An arginine on one of the target's helices stood out in this site, flanked by a proline and small hydrophobic residues. The target was an ABM domain-containing protein from Sphingomonadales, possibly one domain of it, and the binder was an antibody Fv. All structures and binding changes here came from computation, and none was observed experimentally.

Target sequence: MAFSFLSRFRIKGECEDEFLALAREMEVLAQQEPGTLHYKFFRLAEPGMFAVHESFVDQQADEAHMAYAHNRPLIARIVDCMDGAYERELLFDLEPHPKG

Starting design: VH: EVQLVESGPALVKPTQTLTLTCSFSGFSLDDDFVEISWIRQPPGKALEWLALIFNLFGRDYITYSSSLKTRLTISKDTSKSQVVLTMTNMDPVDTATYYCARGIHVKGTMIFFLDLWGRGTLVTVSS VL: QPVLTQPPSASGTPGQRVTISCSGSSSNIGRYGASWYQQVPGTAPKLLIYGSGSRASGVPDRFSGSKSATSASLAISGLQSEDEADYYCAALDSSTNEGEVFGGGTKLTVL

Binder residues carry H: or L: for the heavy or light chain, numbered sequentially along each chain. Unprefixed residues belong to the target. That arginine, R72, began in a salt bridge with H:E35 and against the rings of H:F33, H:F54 and H:F112. The starting design was the first running best.

## Design 1

The variant with H:F33V, H:G108E and L:N97D looked like a far worse binder than the running best in the prediction. H:F33 in CDR-H1 had covered R72, I75, A76 and V79, the backbone of H:G108 had hydrogen-bonded to R77 and D80, and L:N97 had rested on Y68. The variant could not be placed reliably on the target, so its contacts offered no explanation.

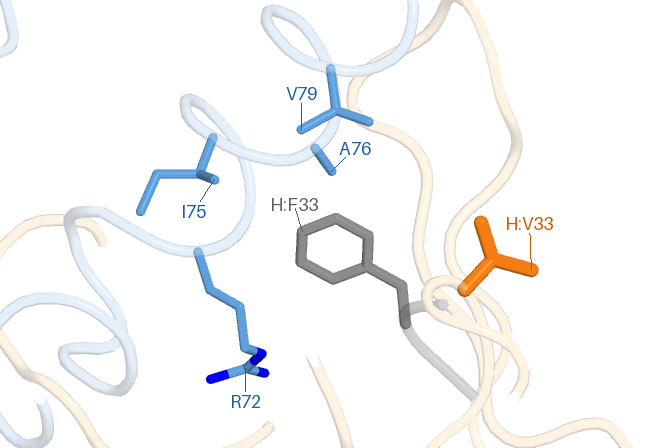
H:F33V near R72, I75, A76 and V79, with the variant overlaid on the earlier complex, the old side chain gray, the new one orange and target residues blue. Each close-up shows one of several predicted models, with close polar atoms joined by dashes; the text counts only contacts that most of the models share.

## Design 2

Upon H:F57V, the complex was predicted to form less readily. The CDR-H2 phenylalanine had lain against V79 and Y86, whereas valine made no lasting contact, and H:F33 also came away from R72. Valine was probably too short to reach this hydrophobic patch.

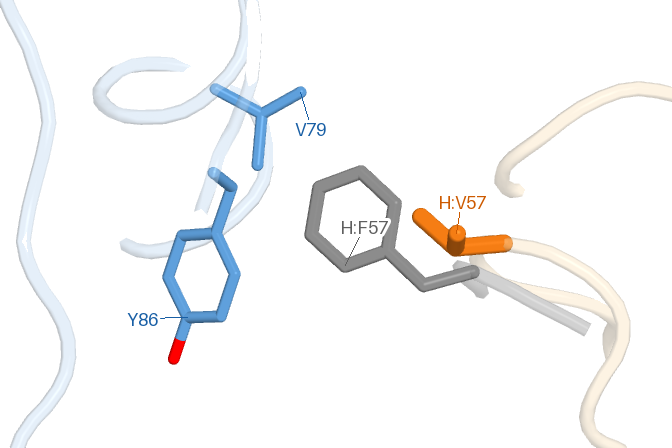
H:F57V with V79 and Y86.

## Design 3

Once H:H105V and L:S94H were in the sequence, expected affinity was much lower. In CDR-H3, valine kept the histidine's contact with A76 but could not hydrogen-bond to D80. L:H94 stayed against H70 and added a backbone hydrogen bond to it. Elsewhere, H:F33 and H:F112 lost R72, and H:F112 lost P73. This loosening of aromatic packing may have outweighed the new bond.

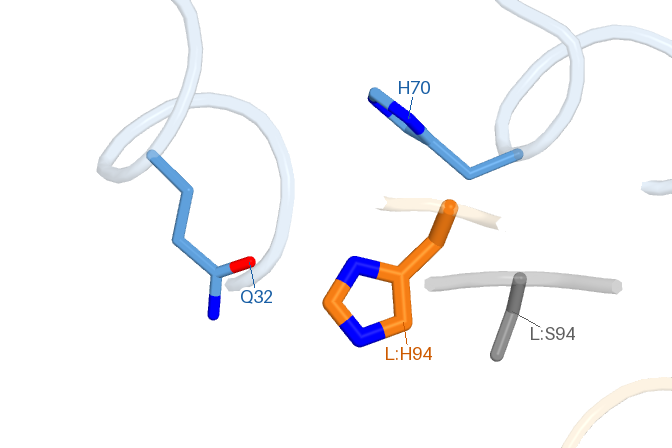
L:S94H with Q32 and H70.

## Design 4

The computed binding outcome for H:L52E with L:N97L, against the running best, was a large loss. H:L52 in CDR-H2 had only grazed R72, and L:N97 in CDR-L3 had leaned on Y68. No dependable model of the complex emerged, leaving it unclear whether the added charge or the lost amide was responsible.

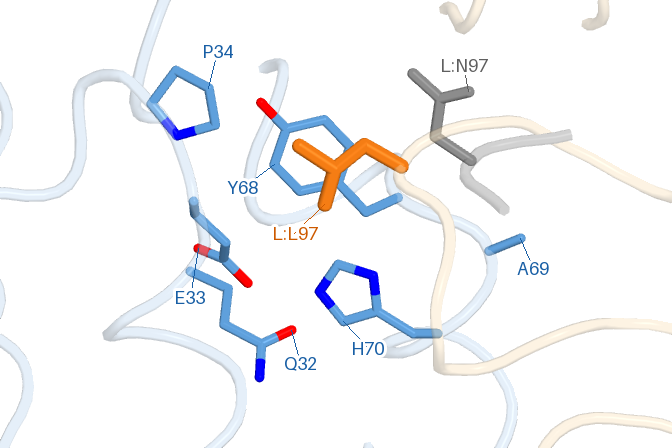
L:N97L with Q32, E33, P34, Y68, A69 and H70.

## Design 5

Predicted binding after H:D32N and L:Y32F improved, and this design became the running best. H:D32 had made no stable contact, while asparagine brushed V79. In CDR-L1, phenylalanine sat on P73 as tyrosine had, suggesting that the hydroxyl was dispensable. H:R59 exchanged its salt bridge with E63 for packing against R88. Shedding charge and polarity beside nonpolar residues may have helped, but neither substitution was tried alone.

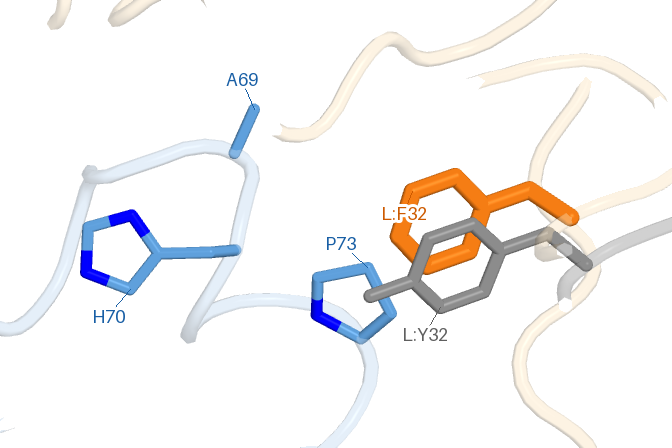
L:Y32F with A69, H70 and P73.

## Design 6

The L:N97D variant was modelled as a better binder than the running best and was carried forward. Asparagine had simply touched Y68. Aspartate also packed against A69 and hydrogen-bonded to the backbone of A69 and H70, and to the H70 side chain. The backbone of L:G99 gained a bond to R72. A carboxylate is a strong acceptor, which plausibly suited this loop. The same substitution was therefore unlikely to explain design 1.

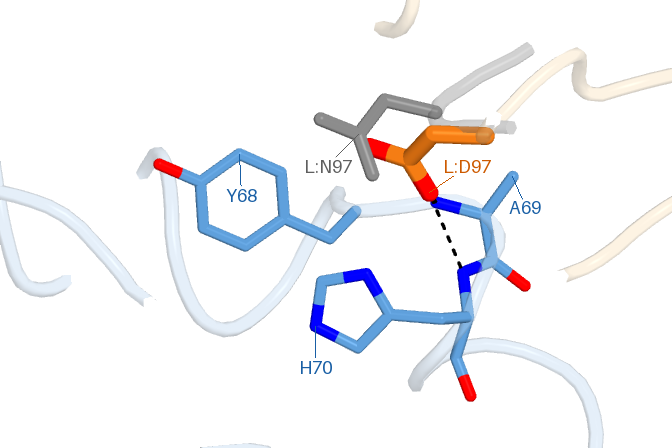
L:N97D with Y68, A69 and H70, the old binder overlaid on the new complex.

## Design 7

Upon H:F112V, the modelled complex formed far less readily. The CDR-H3 ring had spanned R72, P73 and A76, but valine only skimmed R72. H:F33 also lost R72, and L:D97 lost its bond to A69. The ring seemed to fill the center of the interface and steady its neighbors.

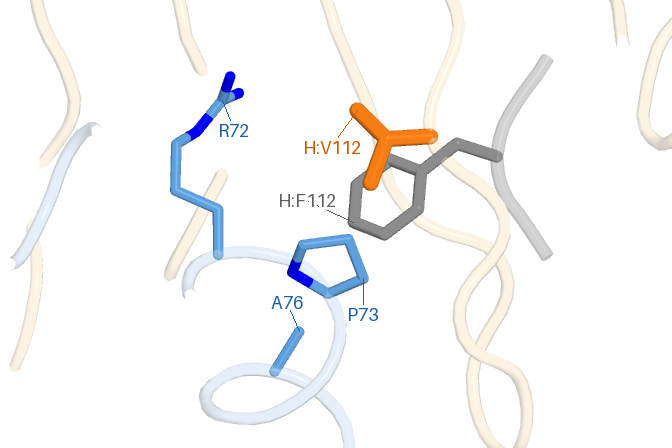
H:F112V with R72, P73 and A76.

## Design 8

With H:L56V, H:M110L and H:F113L in the sequence, predicted affinity was higher, and all three entered the running best. H:L56 had by then been resting on V79, whereas valine met M66. H:L110 kept methionine's contacts with P73, L74 and R77, and H:113 engaged the target with neither side chain. H:N32 settled onto V79, and H:H105 packed against A76 and D80 but lost its hydrogen bond. A snugger nonpolar fit may explain the gain, though no single substitution could be credited.

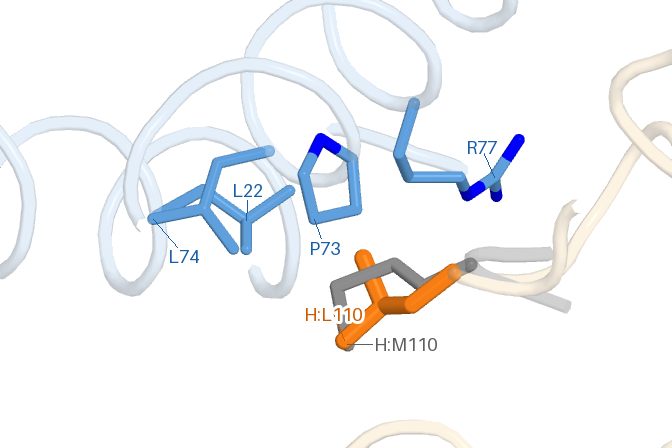
H:M110L with L22, P73, L74 and R77.

## Design 9

For H:H105R with L:D97N, the predicted outcome relative to the running best was a loss. Arginine formed a salt bridge with D80 but gave up the histidine's contact with A76, and H:G108 lost its backbone bond to D80. L:N97 retained the contacts with Y68 and A69. Since this reversed design 6, the missing carboxylate may have contributed, and the new salt bridge did not rescue the pair.

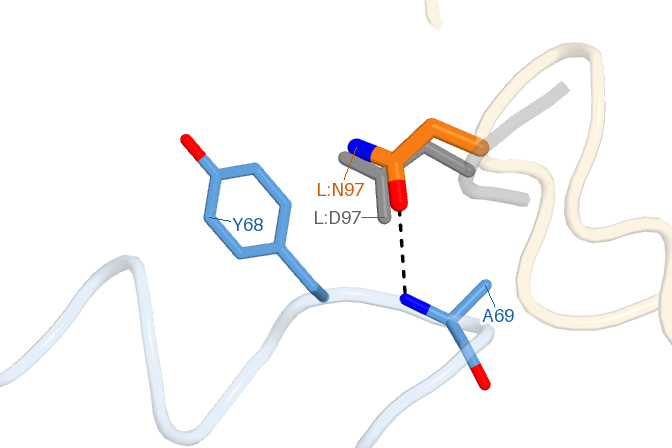
L:D97N with Y68 and A69.

## Design 10

Computed binding after H:F33M, H:R59Y and L:R31F was sharply reduced. Methionine held R72 and A76 but not I75 or V79. H:Y59 still lay against R88, without arginine's like charge, while L:F31 could not replace the CDR-L1 salt bridge with E25. The lost packing and ion pair probably outweighed any relief from repulsion.

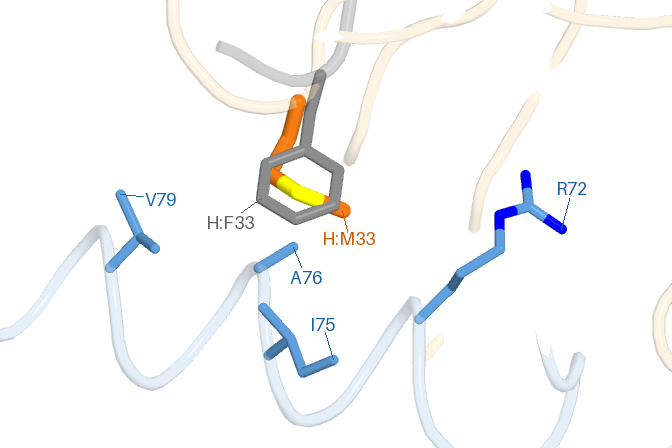
H:F33M with R72, I75, A76 and V79.

## Design 11

The variant with H:T109E and L:L92Y was predicted to bind worse than the running best. Glutamate, like threonine, hardly reached R77. In CDR-L3, tyrosine kept leucine's packing on A69 and P73 and added hydrogen bonds to R72 and the A69 backbone, while L:G99 lost its bond to R72. The contacts, richer on balance, did not explain the decline.

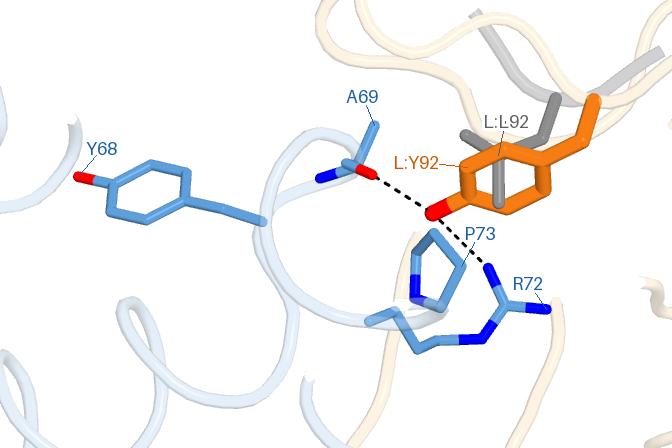
L:L92Y with Y68, A69, R72 and P73.

## Design 12

Upon H:T109L, the complex was expected to form less readily. Threonine's faint contact with R77 disappeared. H:H105 regained its bond to D80, but H:G108 lost its own, and L:L92 and L:D97 lost contacts with A69. Threonine may have helped shape CDR-H3, which would also fit design 11.

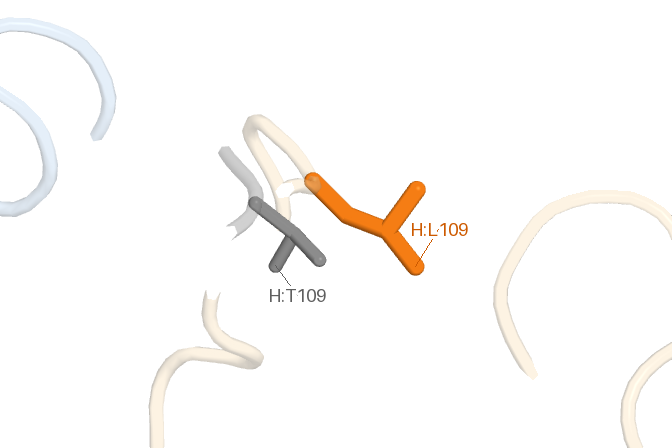
H:T109L, with no target residue near enough to draw.

## Design 13

Once H:G108T and H:L110R were present, modelled affinity was lower. Threonine lost glycine's backbone bond to D80 and only grazed R77 and D80. Arginine formed a salt bridge with E25 and kept L74, but left P73 and R77. The loop may have needed glycine's flexibility, leucine's nonpolar surface, or both.

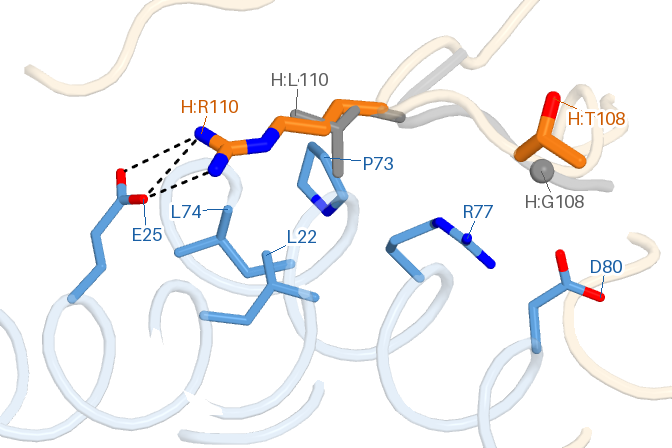
H:G108T and H:L110R with L22, E25, P73, L74, R77 and D80.

## Design 14

The predicted outcome for H:K107P, compared with the running best, was a wash, so lysine stayed. It had lain against D80 without a salt bridge, and proline made only slight contact there. This CDR-H3 side chain apparently contributed little.

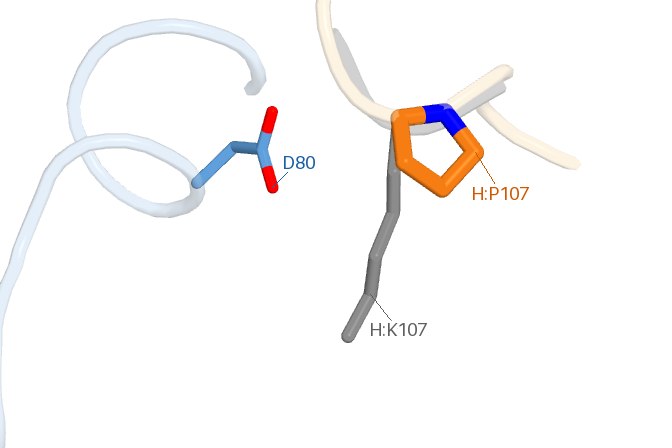
H:K107P with D80.

## Design 15

Binding after H:Y61E was reduced in the prediction. Glutamate touched E63 and M66, just as the CDR-H2 tyrosine had. The partners were unchanged, but a negative charge beside E63 and a smaller surface against M66 were plausible costs.

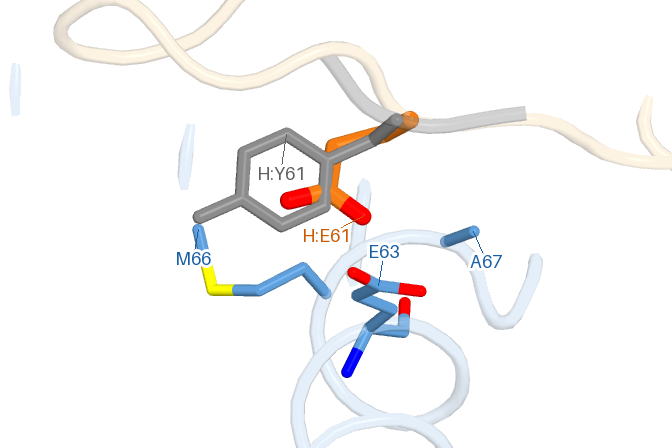
H:Y61E with E63, M66 and A67.

## Design 16

The variant with H:F57P and L:S94G looked like a worse binder than the running best in the model. H:F57 had covered V79, M82 and Y86, whereas proline scarcely met Y86. Glycine exchanged serine's packing on H70 for glancing contacts with A69 and H70. The effects were not separated, but the result agreed with design 2 in favoring a large side chain at H:57.

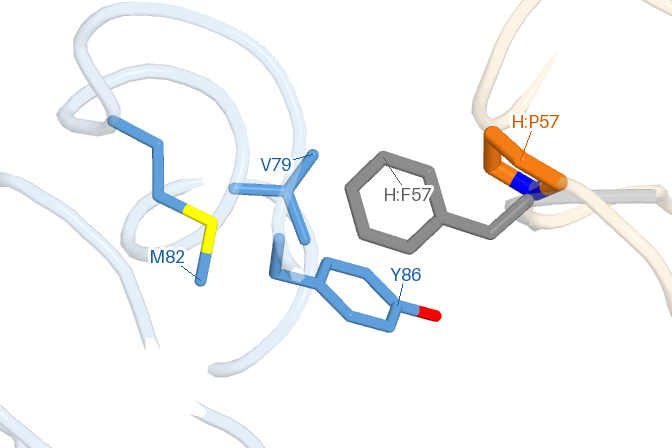
H:F57P with V79, M82 and Y86.

## Design 17

Upon H:F33V alone, the complex was predicted to form less readily. Valine kept A76 but lost R72, I75 and V79, and L:L92 came off A69. As with methionine in design 10, the replacement seemed unable to cover the helix face as the ring had. This probably contributed to the loss in design 1.

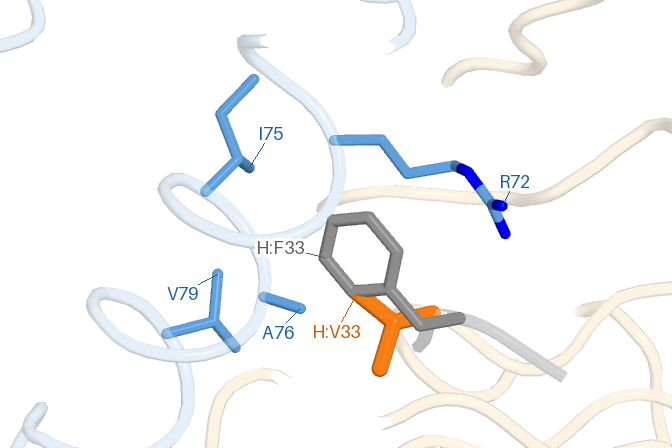
H:F33V with R72, I75, A76 and V79.

## What the target favored

The overall best was design 8, carrying H:D32N, H:L56V, H:M110L, H:F113L, L:Y32F and L:N97D. It was predicted to bind far better than the starting design, with a confidently modelled interface.

Final design: VH: EVQLVESGPALVKPTQTLTLTCSFSGFSLDDNFVEISWIRQPPGKALEWLALIFNVFGRDYITYSSSLKTRLTISKDTSKSQVVLTMTNMDPVDTATYYCARGIHVKGTLIFLLDLWGRGTLVTVSS VL: QPVLTQPPSASGTPGQRVTISCSGSSSNIGRFGASWYQQVPGTAPKLLIYGSGSRASGVPDRFSGSKSATSASLAISGLQSEDEADYYCAALDSSTDEGEVFGGGTKLTVL

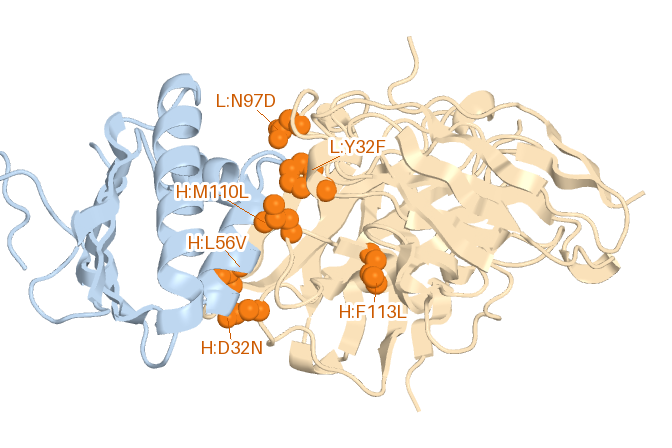
The whole final complex, with the target pale blue, the binder pale orange and side chains that differ from the start as orange spheres.

The predictions favored broad aromatic cover of the helix from R72 to V79, supplied by H:F33 and H:F112, with H:F57 reaching V79, M82 and Y86. Shrinking any of these rings to valine weakened predicted binding, most severely at H:112. H:E35 paired with R72 and H:F54 packed against it, though neither was varied.

Around this core, the predictions favored aspartate at L:97 for the Y68 to H70 loop, threonine at H:109, and tyrosine over glutamate at H:61. Support was less direct for nonpolar H:L110 and L:F32 against P73, H:H105 and H:G108 beside D80, and L:R31 opposite E25, since these changed only in combination. H:107 tolerated proline.

The changes to avoid, on these predictions, were smaller side chains in the aromatic core, an acid beside E63, and trading established packing for a new salt bridge or hydrogen bond.